# Reading substitutions in a minibinder against a Marinomonas DUF6932 protein

The target is a DUF6932 family protein from Marinomonas, possibly one domain of it.

Target sequence: MSQKETFEPLYNGGFHVKTLGQIKSELVDAFPLSQTRLILFNKFSLFLDHLINKLHVKPDTIWIDGSYTTVKENPADIDILVVFDKDSANAMSQNNQKDLKQLIANKGFSSLYSCDVYWVSKGDQEMMSYWRGWYGFDRKDNAKGIIKLTMEEPV

Starting minibinder: QKESKKEILLRYMLKLRRDKRRGRKTGVSPELVAEASAIADQLTIDENLEIEAEAIKEVREEERQ

The two are predicted to dock like this:
């Protein structure tokens, strides 16, 4: 039997640009009794390292949503949308293309990082609109906030 | 012959996502994982993205039903 509880979002509707440090402060350090949030943050950081530093995929944007961005004490994973340039990906080495294809297709590998990852090609306005609607609104069409990750740290 | 490689990969992605969304531990065999991995290697990045998008749309629409 599967049961889904709805939890209050942490952020109001629209996009909320956050650094990794801000995400740690607001979604991990703010939940000192959580059994999962720090572990999930560390695994997410490993996923980003693999994507950006090993594969050299420069995401156009990364969105974070799901129960991780709610008041839920112990979310089970982090929902992520990765928007990337497929033309750049098609120009990568064959080994890196193979690795990226495994990340896209083999959900088991993405689940190793405890991330539920969805992939959109830059410029695919249909899929961007689909995910904007899915992440940015609840079932009653009330707006809810989406985190946009930025790698730039504040001064 | 009855299923193309793309249809096999789609069915695999659907199973993984349906099981996860329902809170179930998937029973996908190591053999099916290896088959899906091999198919993904044979397909282009564009084809993998198309199949992944189809799987997600189907699962997400099921959740709204």
């Amino acid at each position: 039997m599967s049961q889904k509880e709805t939890f209050e979002p942490l952020y109001n509707g629209g996009f909320h640009v956050k650094t990794l440090g801000q995400i740690k402060s607001e979604l991990v350090d703010a939940f000192p009794l959580s059994q999962t949030r720090l572990i999930l943050f560390n695994k997410f950081s490993l996923f980003l390292d693999h994507l950006i530093n090993k594969l050299h995929v420069k995401p156009d944007t990364i969105w974070i949503d799901g129960s991780y961005t709610t008041v839920k004490e112990n979310p089970a994973d982090i929902d992520i949308l990765v928007v990337f340039d497929k033309d750049s990906a098609n120009a990568m080495s064959q080994n890196n293309q193979k690795d990226l294809k495994q990340l896209i297709a083999n959900k088991g590998f993405s689940s190793l990082y405890s991330c539920d990852v969805y992939w959109v090609s830059k410029g695919d306005q249909e899929m961007m609109s689909y995910w904007r609607g899915w992440y940015g609104f609840d079932r009653k069409d009330n707006a809810k906030g989406i985190i946009k990750l930025t790698m730039e740290e504040p001064v | 012959q009855k299923e193309s490689k793309k249809e096999i990969l789609l069915r695999y992605m659907l199973k993984l996502r349906r099981d996860k969304r329902r809170g179930r531990k998937t029973g996908v065999s190591p053999e099916l994982v290896a088959e899906a991995s091999a198919i993904a290697d044979q397909l282009t990045i564009d084809e993998n993205l198309e199949i992944e998008a189809e799987a997600i749309k189907e699962v997400r629409e099921e959740e709204r039903q």

All structures and effects described here come from computational prediction, not measurement.

## 1. L49N

What happens when the binder's Leu49, in helix 3, becomes a polar asparagine?

Result: Predicted affinity falls sharply. Leucine rests against the target's Phe84, Lys86, Ile104 and Trp119, whereas asparagine keeps only Trp119. An amide is probably a poor fit for this largely hydrophobic patch, so the starting design remains the baseline.

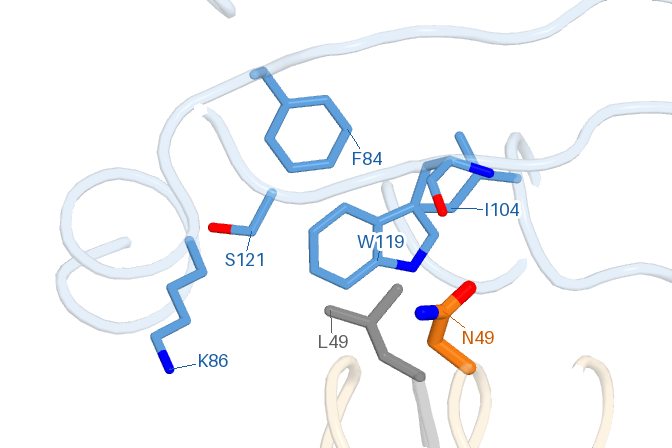
L49N near the target's Phe84, Lys86, Ile104 and Trp119, with the old side chain gray, the new one orange and target residues blue. In every panel, a dashed line is a polar contact in that particular model; the text goes by what most predictions agree on, which may be fewer bonds.

## 2. A40D

How does a negative charge fare at position 40 in helix 2?

Result: The variant ranks far lower. Alanine only grazes the target's Lys101, Gln102 and Ala105, and with aspartate the complex cannot be modelled reliably. There may be too little room for a carboxylate, but no trustworthy contacts confirm this.

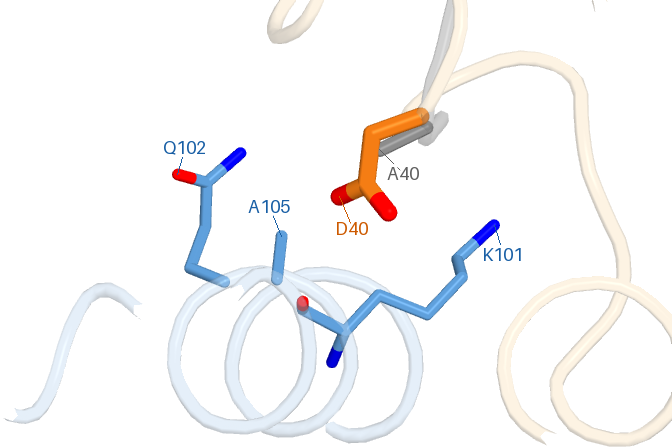
A40D with the target's Lys101, Gln102 and Ala105.

## 3. N48V

What does exchanging an amide for a branched hydrocarbon do in helix 3?

Result: N48V is predicted to boost binding and joins the baseline. Asparagine makes only glancing contact, while valine settles against the target's Lys101 and Ile104. Lysine's long stem is nonpolar, so the two plausibly offer a hydrophobic seat. The gain comes even though the binder's Arg17 loses its salt bridge to the target's Asp116.

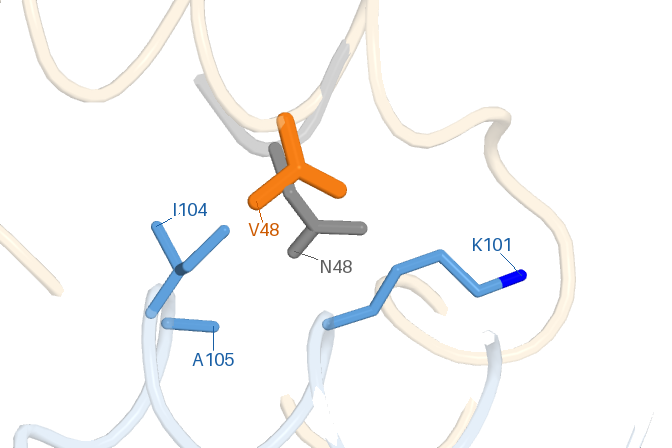
N48V with the target's Lys101, Ile104 and Ala105.

## 4. L16A

What follows from trimming Leu16, in helix 1, to alanine?

Result: The variant ranks lower. Leucine lies against the target's Asn106, while alanine touches Lys107 instead. The smaller side chain may cover this loop edge less well, and the baseline keeps leucine.

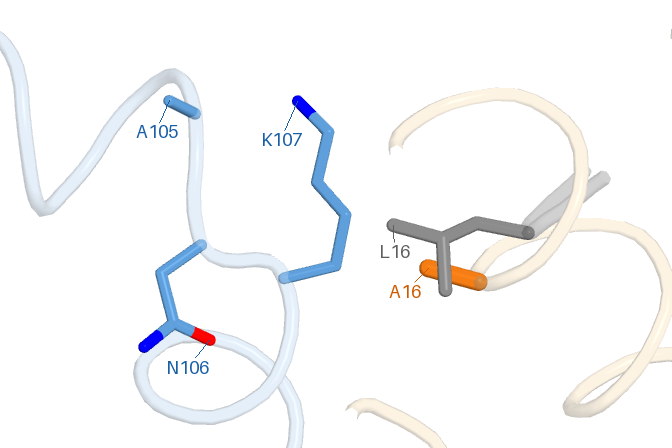
L16A with the target's Ala105, Asn106 and Lys107.

## 5. Y12Q + E52D

How does the binder respond to losing a ring in helix 1 and shortening an acid in helix 3?

Result: Predicted affinity holds about steady, and neither substitution is kept. Gln12 gives up tyrosine's hydrogen bond and packing with the target's Asn106, while Asp52 touches the target's Ile104 as glutamate does. New packing from helix 2 may compensate.

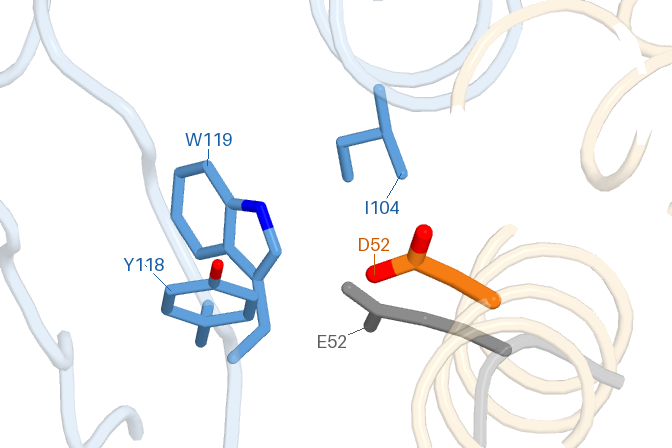
E52D with the target's Ile104, Tyr118 and Trp119.

## 6. D41Y

What if Asp41, in helix 2, becomes a bulky tyrosine?

Result: D41Y is predicted to diminish binding greatly. Tyrosine still touches the target's Lys98 and hydrogen-bonds to Gln102, but the backbone hydrogen bond to Lys101 disappears. Removing a negative charge beside two lysines may also be costly.

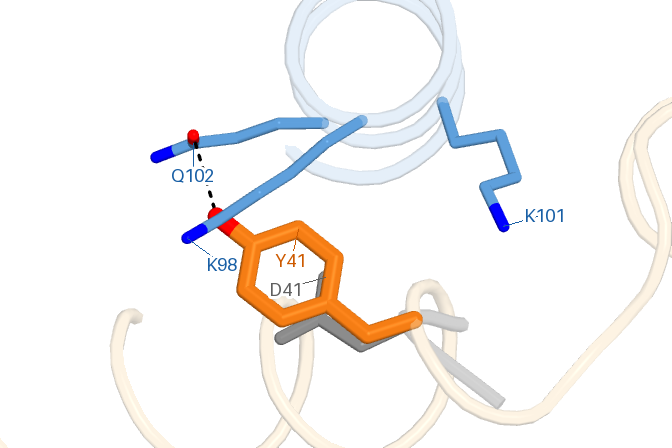
D41Y with the target's Lys98, Lys101 and Gln102.

## 7. D41F + I56L

How does phenylalanine at 41 fare alongside leucine at 56 in helix 3?

Result: The pair ranks far lower. Phe41 retains the backbone bond to the target's Lys101 but cannot hydrogen-bond to Gln102, and the binder's Ser37 loses its bonds to Gln102 too. Leu56 keeps isoleucine's contacts with the target's Tyr118 and Trp131 and adds Tyr130. Given variant 6, losing aspartate is the likelier cause, although the effects are not separated.

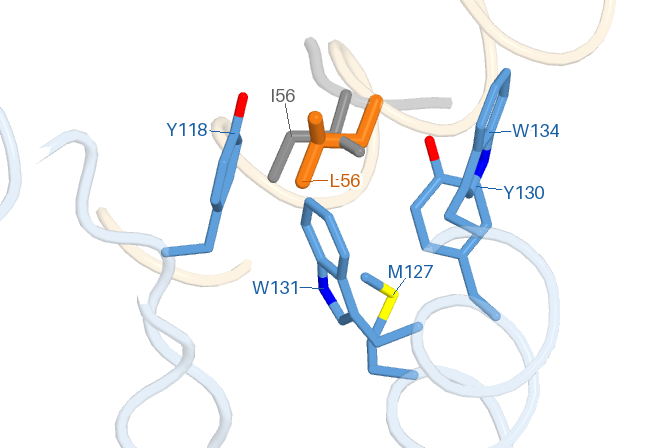
I56L with the target's Tyr118, Met127, Tyr130, Trp131 and Trp134.

## 8. I45L + R60L

What do two leucines, at opposite ends of helix 3, do together?

Result: Predicted affinity rises, and both enter the baseline. Leu45 trades contact with the target's Phe84 for Leu100, keeping Ala89, Gln97 and Lys101. Leu60 adds the target's Trp131 to the Tyr130 and Trp134 that arginine touches. A nonpolar side chain plausibly suits these aromatic rings, but this variant alone cannot divide the credit.

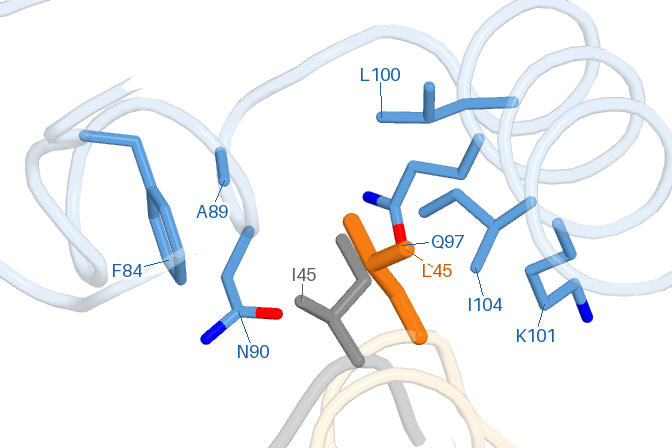
I45L with the target's Phe84, Ala89, Gln97, Leu100 and Lys101.

## 9. L16T

Back in helix 1, what does threonine do at position 16?

Result: The ranking is essentially unchanged, and leucine stays. Threonine makes no lasting contact, whereas leucine now touches the target's Asn106 and Lys107. Those contacts seem dispensable here, and they do not explain why alanine fares worse on the earlier baseline.

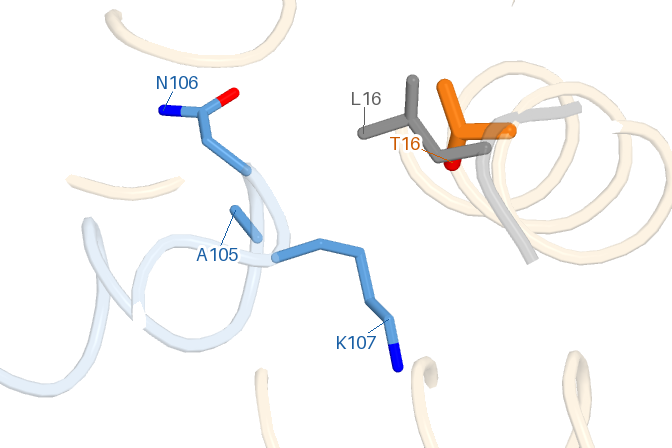
L16T with the target's Ala105, Asn106 and Lys107.

## 10. L43F

What is the effect of an aromatic ring in the loop between helices 2 and 3?

Result: Predicted affinity falls. Both residues hydrogen-bond to the target's Lys101 through their backbone. Farther away, the binder's Tyr12 loses its hold on the target's Asn106, so the ring may act indirectly by altering how the binder's helices sit.

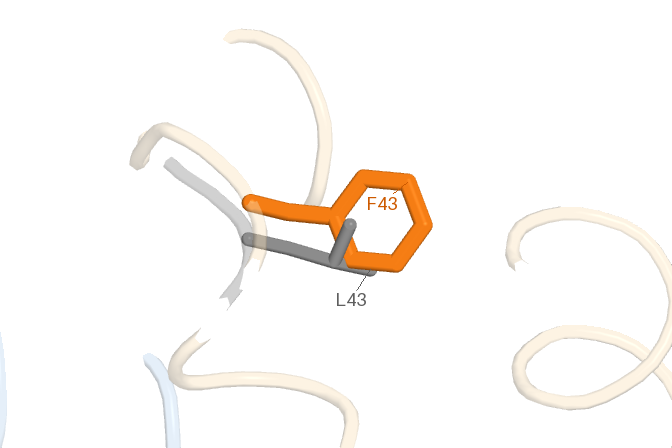
L43F in the binder's loop, with no target residue near enough to be drawn.

## 11. E61W

How does tryptophan compare with Glu61, late in helix 3?

Result: Predicted binding is about the same, and the baseline stands. Glutamate touches and hydrogen-bonds to the target's Tyr130, while tryptophan finds no consistent partner. That bond probably contributes little.

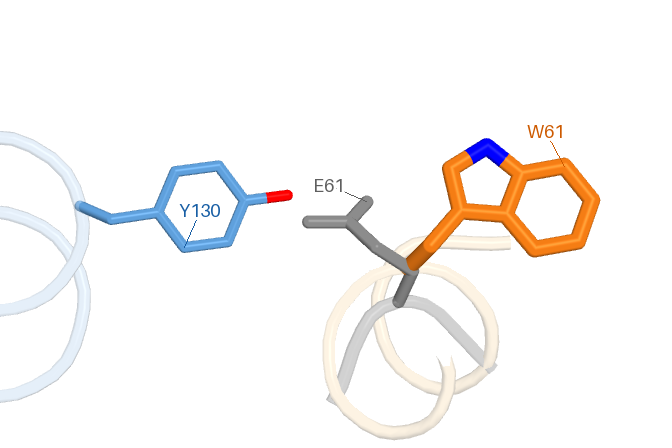
E61W with the target's Tyr130.

## 12. T44E

What happens when the loop residue Thr44 becomes glutamate?

Result: Predicted affinity falls steeply. Either residue merely brushes the target's Lys101, so local contacts do not explain the drop. Threonine just before a helix often caps its first turn, and losing such a cap could unsettle helix 3. Helix 1 also loses contacts with the target's Ala105 and Asn106.

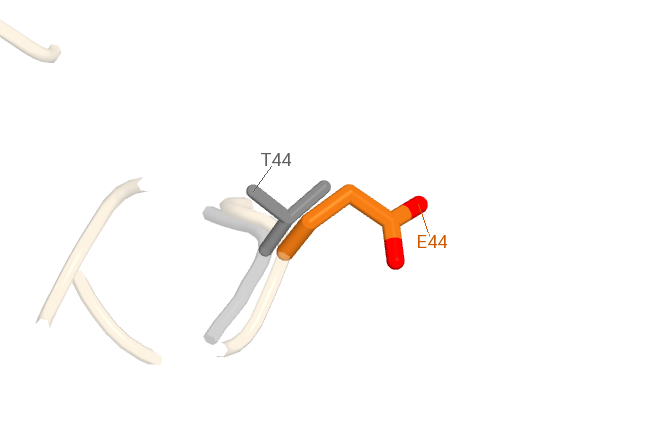
T44E in the binder's loop, with no target residue within drawing range.

## 13. L60R

What if arginine returns to position 60 while Leu45 stays?

Result: The variant ranks lower. Arginine reaches the target's Tyr130 and Trp134 but misses Trp131. This reversal isolates a benefit from Leu60, probably a better fit among the three rings, while leaving the contribution of Leu45 unsettled.

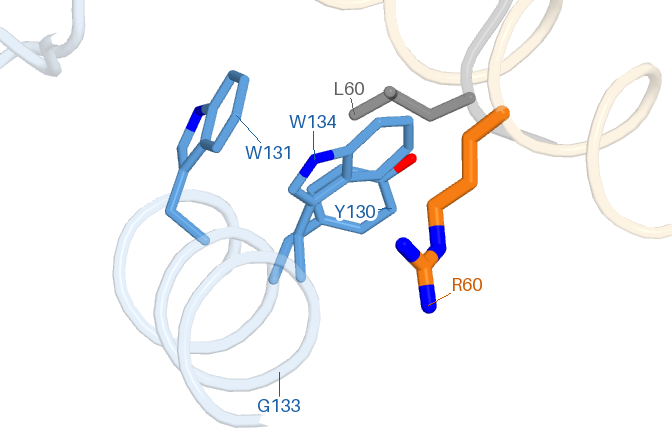
L60R with the target's Tyr130, Trp131, Gly133 and Trp134.

## 14. R17E + L60F

How does a charge reversal in helix 1 combine with phenylalanine at 60?

Result: Together they are predicted to diminish binding. Arg17 hydrogen-bonds to the backbone of the target's Ile104 and lies against Lys107, whereas Glu17 bonds to Tyr118 instead. Phe60 touches the same three rings as leucine. Position 17 shows the clearer change, but either substitution could be responsible.

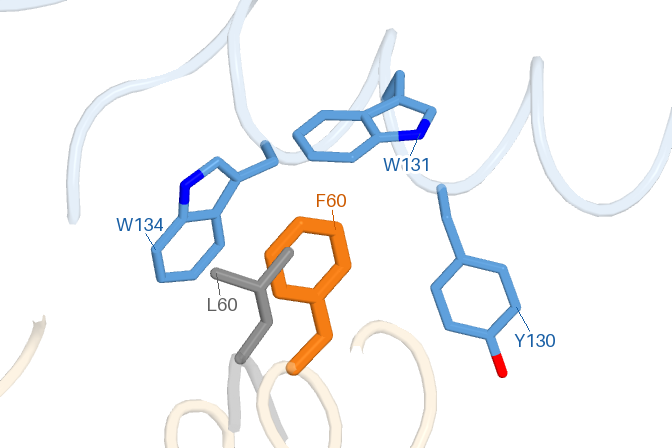
L60F with the target's Tyr130, Trp131 and Trp134.

## 15. R17Y + E61D

What about tyrosine at 17 with a shorter acid at 61?

Result: Predicted affinity falls. Tyr17 leans on the target's Tyr118, abandoning arginine's contacts with Ile104 and Lys107, while Asp61 preserves the hydrogen bond to Tyr130. Since position 61 tolerates even tryptophan, losing Arg17 is the more plausible cause.

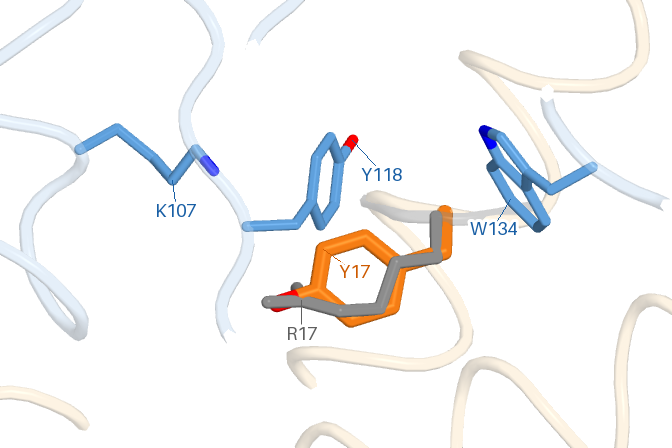
R17Y with the target's Lys107, Tyr118 and Trp134, the old binder overlaid on the new pose.

## 16. R17G + L60Y

How does removing the side chain at 17 pair with tyrosine at 60?

Result: This combination ranks lower. Glycine scarcely reaches the target's Tyr118 and may loosen helix 1. Tyr60 keeps the target's Tyr130 and Trp134 but exchanges Trp131 for Gly133. Both changes could contribute.

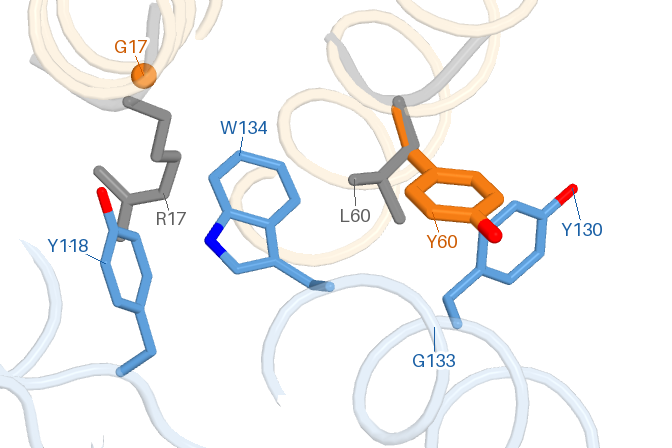
R17G + L60Y with the target's Tyr118, Tyr130, Gly133 and Trp134, the old binder overlaid on the new pose.

## 17. V48E

What does an acid do in place of valine at 48?

Result: V48E is predicted to diminish binding severely. Glutamate forms salt bridges with the target's Lys101 and Lys107, but valine's packing against Lys101 and Ile104 is lost and the binder shifts position. The charge pairs apparently cannot replace that nonpolar fit.

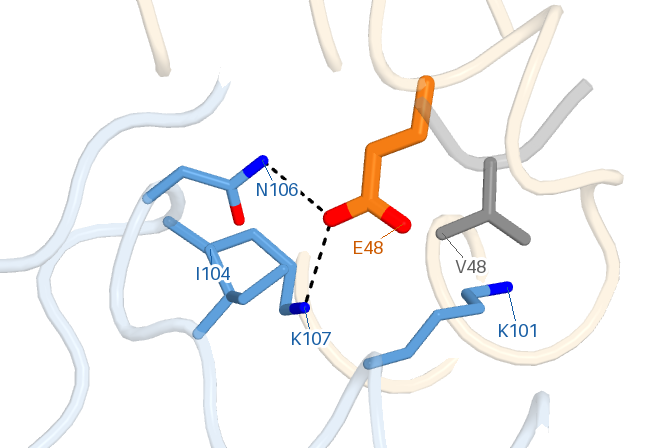
V48E with the target's Lys101, Ile104, Asn106 and Lys107.

## 18. D41S

How does a small, neutral serine fare at position 41?

Result: The variant ranks far lower. Serine keeps the backbone bond to the target's Lys101 but loses the hydrogen bond to Gln102 and the salt bridge that aspartate makes with Lys98 in this baseline. Small and large replacements both do poorly, which points to the carboxylate itself.

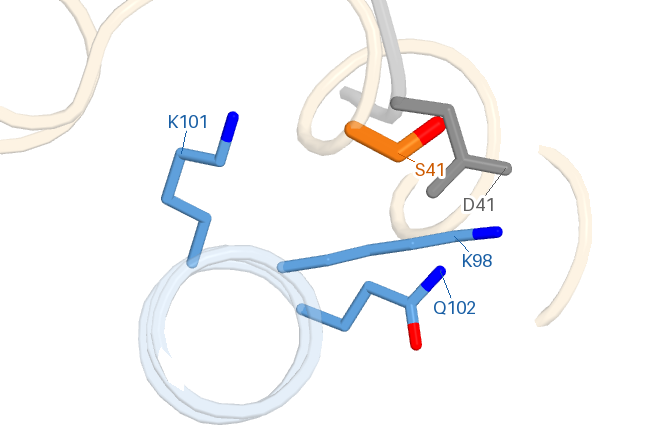
D41S with the target's Lys98, Lys101 and Gln102.

## What this target asks of a binder

The best design is variant 8, which carries I45L + N48V + R60L. It ranks far higher than the start, and its interface is modelled with confidence.

Final sequence: QKESKKEILLRYMLKLRRDKRRGRKTGVSPELVAEASAIADQLTLDEVLEIEAEAIKEVLEEERQ

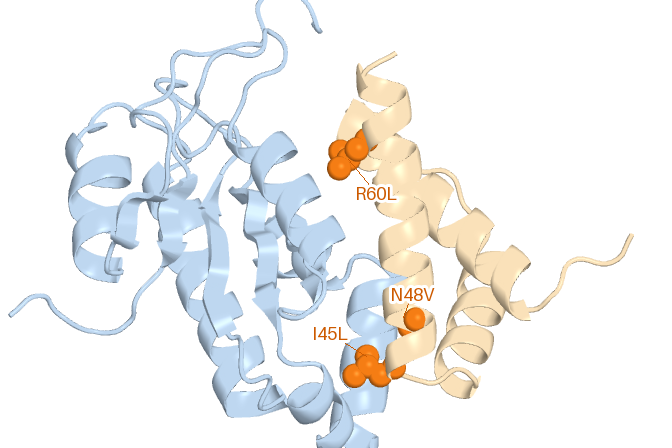
The final complex, with the target pale blue, the binder pale orange and side chains that differ from the start as orange spheres.

The predictions favor a hydrophobic face along the binder's helix 3. Val48 sits on the target's Lys101 and Ile104, Leu49 on Phe84, Ile104 and Trp119, and Leu60 among Tyr130, Trp131 and Trp134. The binder's Leu45 and Ile56 extend that face, although neither is tested alone. Polar or charged replacements at 48, 49 and 60 rank lower, even when they create salt bridges.

In helix 2, the predictions favor Asp41 beside the target's Lys98, Lys101 and Gln102, with alanine rather than aspartate at 40. They also favor keeping the binder's Leu43 and Thr44, whose side chains have little direct contact with the target. Arg17 appears worth retaining, though it is only ever replaced alongside another substitution. Positions 12, 16, 52 and 61 each tolerate some change, but alanine at 16 is predicted to weaken binding.